Client: Which surface does this nanobody cover on its target, a Pseudomonas Mov34/MPN/PAD-1 family protein?

Target: MQYKTMMTEGGTLVILPTTLINELEKQKQLNPRDMESGGIIIGKRRSSNMEVVAITTPQLKDKRSRCRFDRKEFGHATILGQYWNQSNGEDNYLGEWHTHPEDFPTPSPTDLSTWKAMSSEHGIPLLAVIIGRVKNYYTIVSRSQFYRLKEIA

Starting nanobody: QVQLQESGGGLVQAGGSLRLTCALSERLPSSFSLGWFRQPPGKEREFVASLRLSSGRTHYTDSVKGRFTISRDNAENTLYLQMNSLKTEDTAVYYCAAKLMGPGFTTESVDYWGQGTQVTVSS

Consultant: It covers a hydrophobic patch formed by target Ile40, Ala77, Leu80, Trp84 and Tyr93, and a helix end bearing Glu121 and His122. Numbering is sequential along each chain, not by an antibody scheme. All structures and binding changes here are computed predictions, not laboratory measurements. Each step mutates the template, the best binder so far.

Client: Step 1 combines Phe32Ser in CDR1, Ser54Pro in CDR2 and Gly102Lys in CDR3. Phe32 rests on target Ala77, Ser54 hydrogen-bonds to target His122, and Gly102 grazes the helix end. Is the variant a weaker or stronger partner?

Consultant: Far weaker, the prediction says. No reliable pose emerges, so the lost contacts are plausible causes, but no single mutation can be blamed.

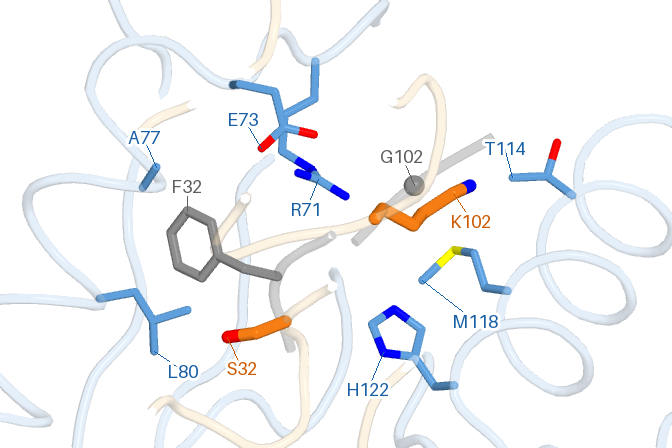
Gly102Lys and Phe32Ser near target Ala77, Met118 and His122, with old side chains gray, new ones orange and target residues blue. In every panel, a dashed line is a polar contact in that particular model; some don't hold up in repeat predictions, and the text doesn't count them.

Client: Step 2 makes Ser54Asp, plus Leu100Phe and Asp111Pro in CDR3. Ser54 bonds to target His122, Leu100 nestles against target Ile40, Ala77 and Leu80, and Asp111 also meets Ala77. Could you assess whether this makes a better or worse binder?

Consultant: A far worse one, as modelled, with no dependable placement. Phenylalanine may be too bulky for the leucine's site, though either other mutation could be responsible.

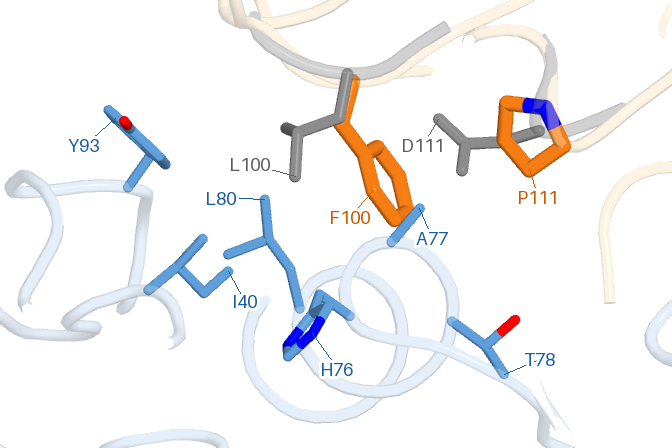
Leu100Phe and Asp111Pro laid onto the template's pose, near target Ile40, Ala77 and Leu80.

Client: Step 3 is Arg52Ile in CDR2. The arginine lies against target Glu121 and His122, forming a salt bridge with the glutamate. Is this an improvement over the template?

Consultant: Yes, a large predicted improvement, and it becomes the template. Isoleucine touches the same two residues, while binder Ser55, Arg57 and His59 all gain contacts with Glu121. Hydrogen bonds to target Asn85 and Thr78 disappear. The shorter side chain probably lets CDR2 settle around the helix end.

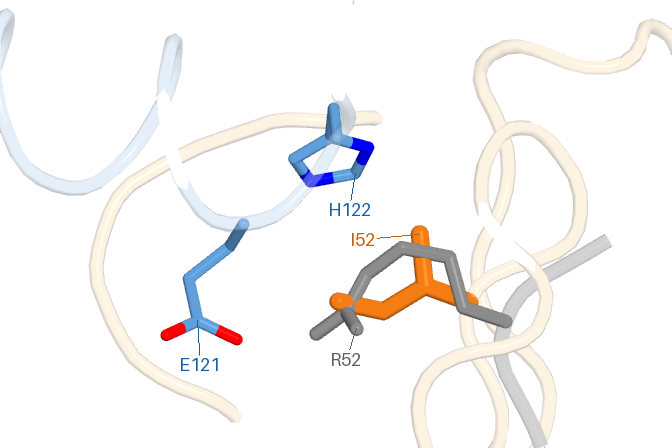
Arg52Ile beside target Glu121 and His122.

Client: Step 4 is Tyr112Arg, replacing a CDR3 ring that now leans on target Ala77. Weaker or stronger?

Consultant: Weaker, by prediction. Arginine only brushes target Thr78. Binder Lys99 gains a salt bridge with target Glu73, which apparently cannot make up for the ring's packing.

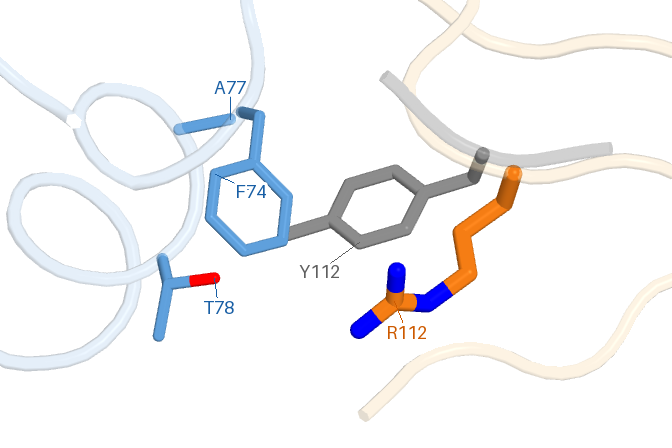
Tyr112Arg near target Phe74, Ala77 and Thr78.

Client: Step 5 brings Lys99Ser, Pro103Ile and Phe105Met to CDR3. Pro103 touches target Thr114; the others have no lasting contact. A better or worse binder?

Consultant: A better binder is predicted, and all three mutations enter the template. Ile103 lies against target Ala117 and Glu121, and the backbones of binder Met101 and Gly102 gain hydrogen bonds to target His122. Ser99 and Met105 still lack persistent contacts. Ile103 is the plausible contributor, but this step does not isolate it.

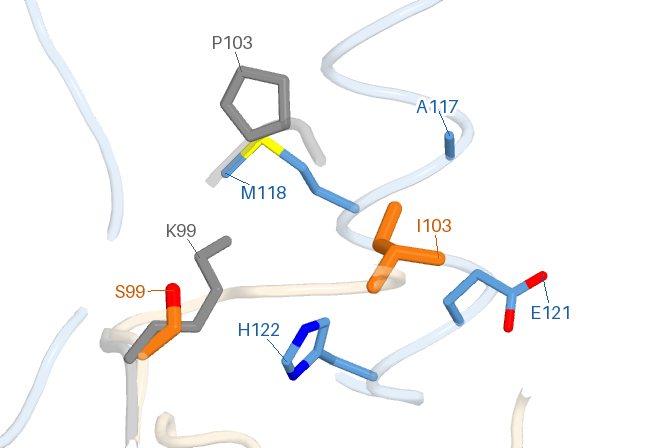
Pro103Ile and Lys99Ser, with the old binder laid onto the new pose, near target Ala117, Glu121 and His122.

Client: Step 6 joins Ser30Gly in CDR1 with Leu100Glu and Ile103Pro. Ser30 skims target Asn92, Leu100 sits in the hydrophobic patch, and Ile103 meets target Ala117 and Glu121. Does this improve on the template?

Consultant: No, it is a large predicted setback, leaving no trustworthy pose. Burying a carboxylate among nonpolar residues is usually costly, so Glu100 is a suspect, although its effect cannot be separated from the others.

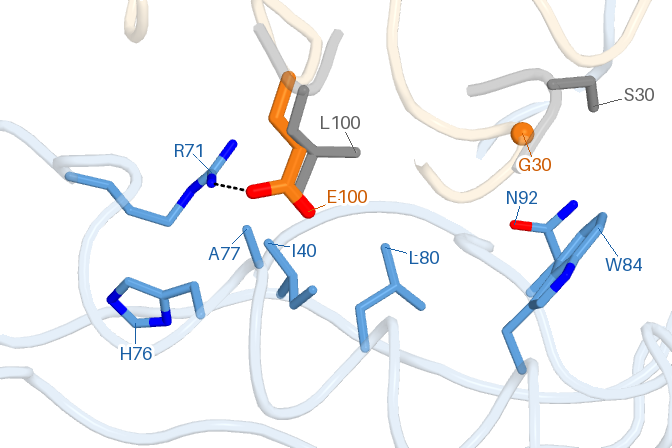
Leu100Glu and Ser30Gly near target Ile40, Leu80 and Asn92.

Client: Step 7 is Tyr112His, again changing the ring that rests on target Ala77. Is this a weaker or stronger partner?

Consultant: Weaker, it appears from the prediction. Histidine scarcely reaches Ala77. Together with the arginine result, this suggests that tyrosine's larger ring supplies useful packing.

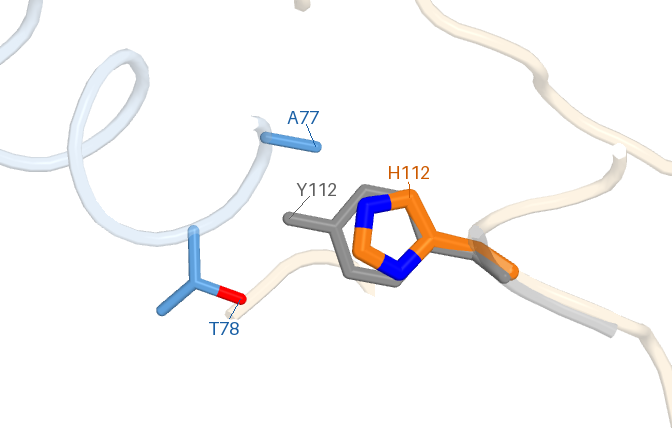
Tyr112His beside target Ala77 and Thr78.

Client: Step 8, Ile52Arg, restores the original residue where isoleucine contacts target Glu121 and His122. Would you judge the binder better or worse?

Consultant: Worse, as computed. The salt bridge with Glu121 returns, but binder Leu100 leaves target Ile40, and binder Met101 loses its backbone bond to His122. Accommodating arginine seems to disturb CDR3, so a salt bridge need not be a net gain.

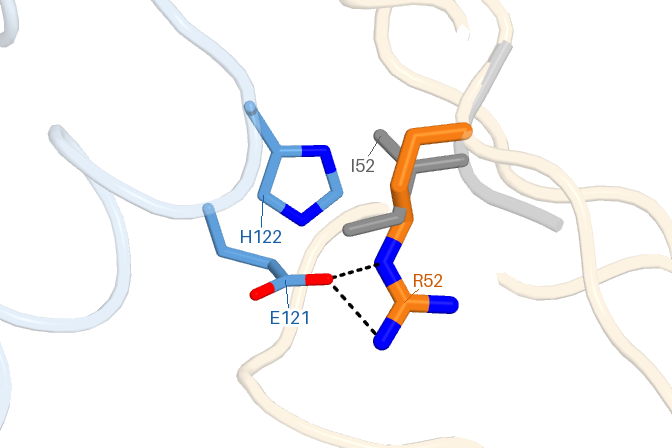
Ile52Arg beside target Glu121 and His122.

Client: Step 9 spans all three loops with Ser33Arg, Ser55Thr and Gly102Lys. Ser33 grazes target His122, Ser55 touches it and hydrogen-bonds to target Glu121's backbone, and Gly102's backbone bonds to His122. Is that an improvement?

Consultant: No, predicted binding falls. Arg33 forms a salt bridge with Glu121, but Thr55 lacks serine's hydrogen bond, and binder Arg57 and His59 let go of that glutamate. Lys102 keeps the His122 bond and adds one to target Arg71's backbone, bringing two positive charges close. That repulsion and the CDR2 losses may outweigh the gains.

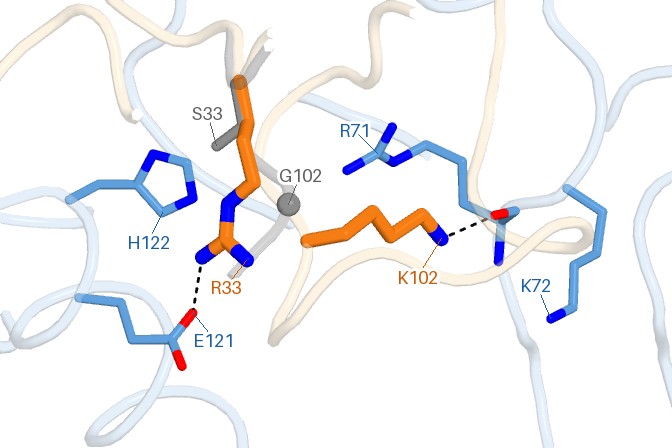
Gly102Lys and Ser33Arg near target Arg71, Glu121 and His122.

Client: Step 10 combines Ser54Asn, Met101Tyr and Ile103Ser. Ser54 bonds to target His122's backbone, Met101 lies among target Tyr93, Met118, His122, Ile124 and Leu126, and Ile103 covers target Ala117 and Glu121. Weaker or stronger?

Consultant: Much weaker, as modelled. Asn54 keeps the bond. Tyr101 reaches target Ile40 but loses His122, Ile124 and Leu126, while Ser103 only skims the helix. Lost CDR3 packing is the likely cause: a rigid ring may fit poorly where methionine can bend, and serine offers little surface.

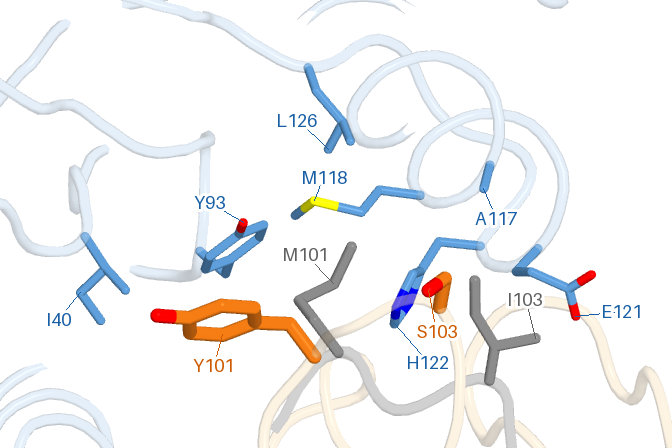
Met101Tyr and Ile103Ser near target Tyr93, Ala117 and Met118.

Client: Step 11 is Arg27Tyr in CDR1, where arginine lies along target Trp84. Does it make a better or worse binder?

Consultant: Neither; predicted binding stays comparable, and the template keeps arginine. Tyrosine makes only glancing contact with Trp84, so placing two aromatic residues close together does not ensure stacking.

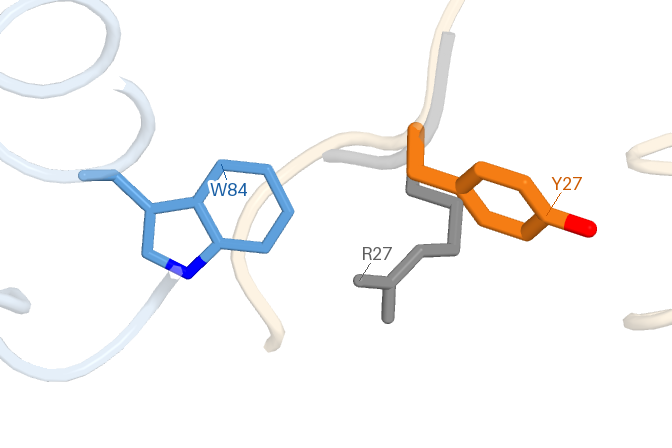
Arg27Tyr beside target Trp84.

Client: Step 12, Ser55Gly, changes the serine that touches target His122 and bonds to target Glu121's backbone. Does it improve on the template?

Consultant: No, it is a predicted setback. Glycine holds no stable contact, which suggests that serine's small side chain does useful work.

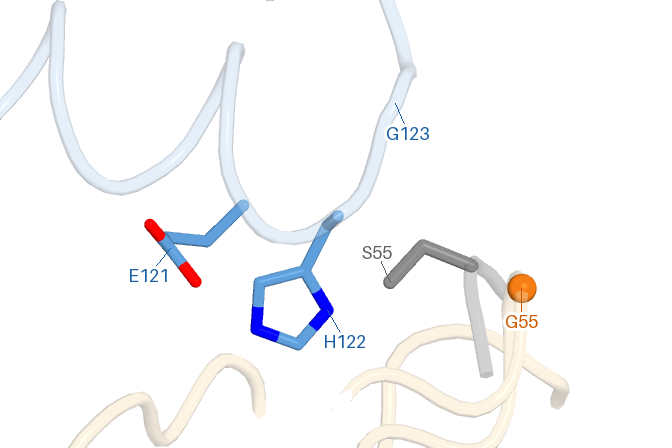
Ser55Gly near target Glu121, His122 and Gly123.

Client: Step 13 is Ser55Leu, replacing the same serine beside target Glu121 and His122. A weaker or stronger partner?

Consultant: Far weaker, by prediction. Leucine contacts target His122 and Gly123 but has no hydroxyl, and binder Arg57 now bonds to Glu121's backbone. Binder Met101 loses its His122 bond, and Ile103 shifts off Glu121. Glycine, threonine and leucine all lose serine's bond; leucine's bulk may also displace CDR3.

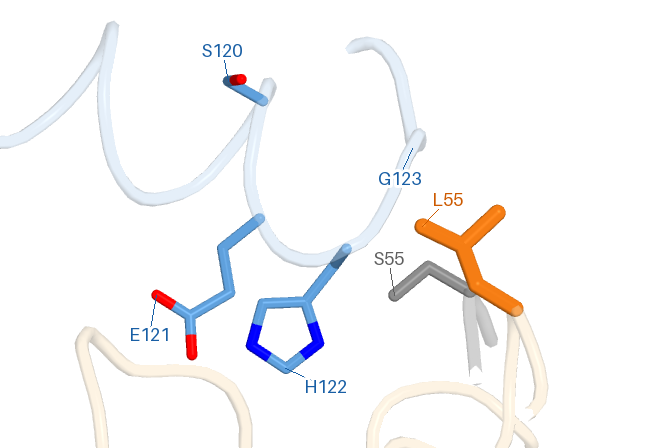
Ser55Leu near target Glu121, His122 and Gly123.

Client: Step 14 is Ile103Leu, at the contact with target Ala117 and Glu121. Could you assess whether the binder gets better or worse?

Consultant: Worse, as computed. Leucine keeps Ala117 but trades Glu121 for target Thr114 and Met118. Binder Leu100 loses target Tyr93, and Met101 loses its bond to target His122. Even the position of a side chain's branch seems to affect how this loop sits.

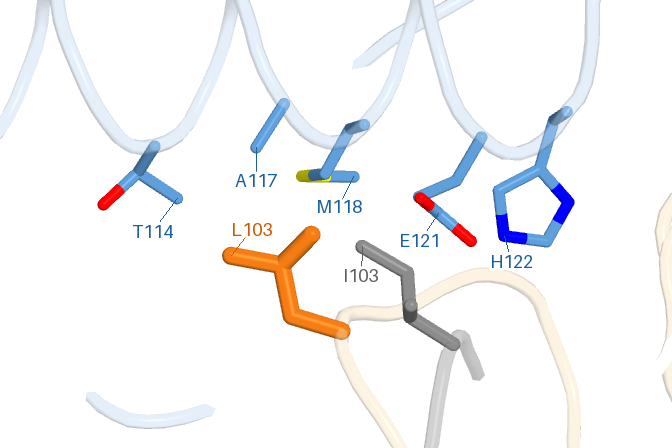
Ile103Leu near target Thr114, Ala117, Met118 and Glu121.

Client: Step 15 is Gly104Arg, at a CDR3 position without sustained target contact. Is it an improvement over the template?

Consultant: Yes, a predicted improvement, and it is kept. Arginine has no sustained contact either, so the contacts do not explain the gain.

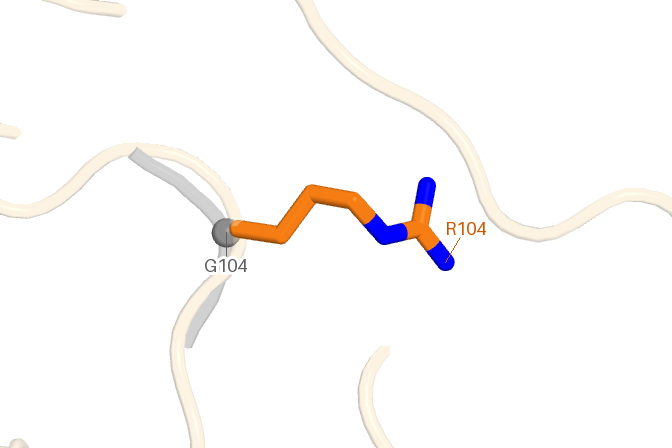
Gly104Arg, with no target residue close enough to be drawn.

Client: Which design is best overall?

Consultant: The one carrying Arg52Ile, Lys99Ser, Pro103Ile, Gly104Arg and Phe105Met. It is predicted to bind far better than the start, with a confidently modelled interface.

Final nanobody: QVQLQESGGGLVQAGGSLRLTCALSERLPSSFSLGWFRQPPGKEREFVASLILSSGRTHYTDSVKGRFTISRDNAENTLYLQMNSLKTEDTAVYYCAASLMGIRMTTESVDYWGQGTQVTVSS

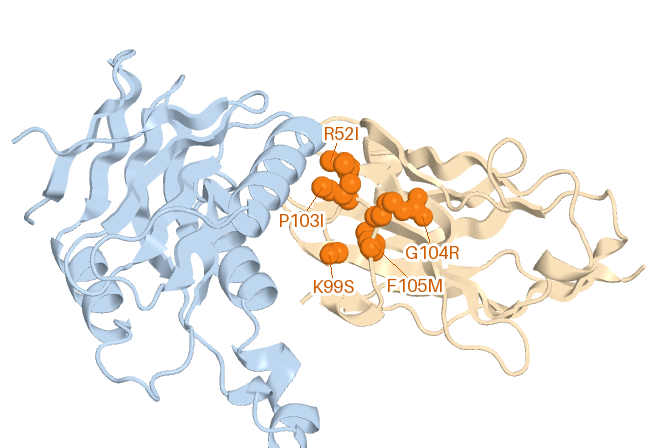
The final complex, with the target pale blue, the binder pale orange and side chains that differ from the start as orange spheres.

Client: What does this target want from a binder?

Consultant: The predictions favor closely fitting nonpolar side chains in CDR3: Leu100 on the hydrophobic patch, flexible Met101 between target Tyr93 and the helix end, and beta-branched Ile103 against target Ala117. Binder Pro29, Phe32 and Arg27 cover more of the patch. Tyrosine is preferred at binder position 112, and arginine at 104, the latter for unclear reasons.

Around target Glu121 and His122, they favor compact Ile52 and hydrogen bonds from binder Ser54, Ser55, His59 and the backbones of Met101 and Gly102, with Arg57 supplying a salt bridge. They disfavor arginine at 52, replacing Ser55, and leucine at 103. Less certainly, because these came in combinations, they argue against charge or extra bulk at 100, tyrosine at 101 and lysine at 102.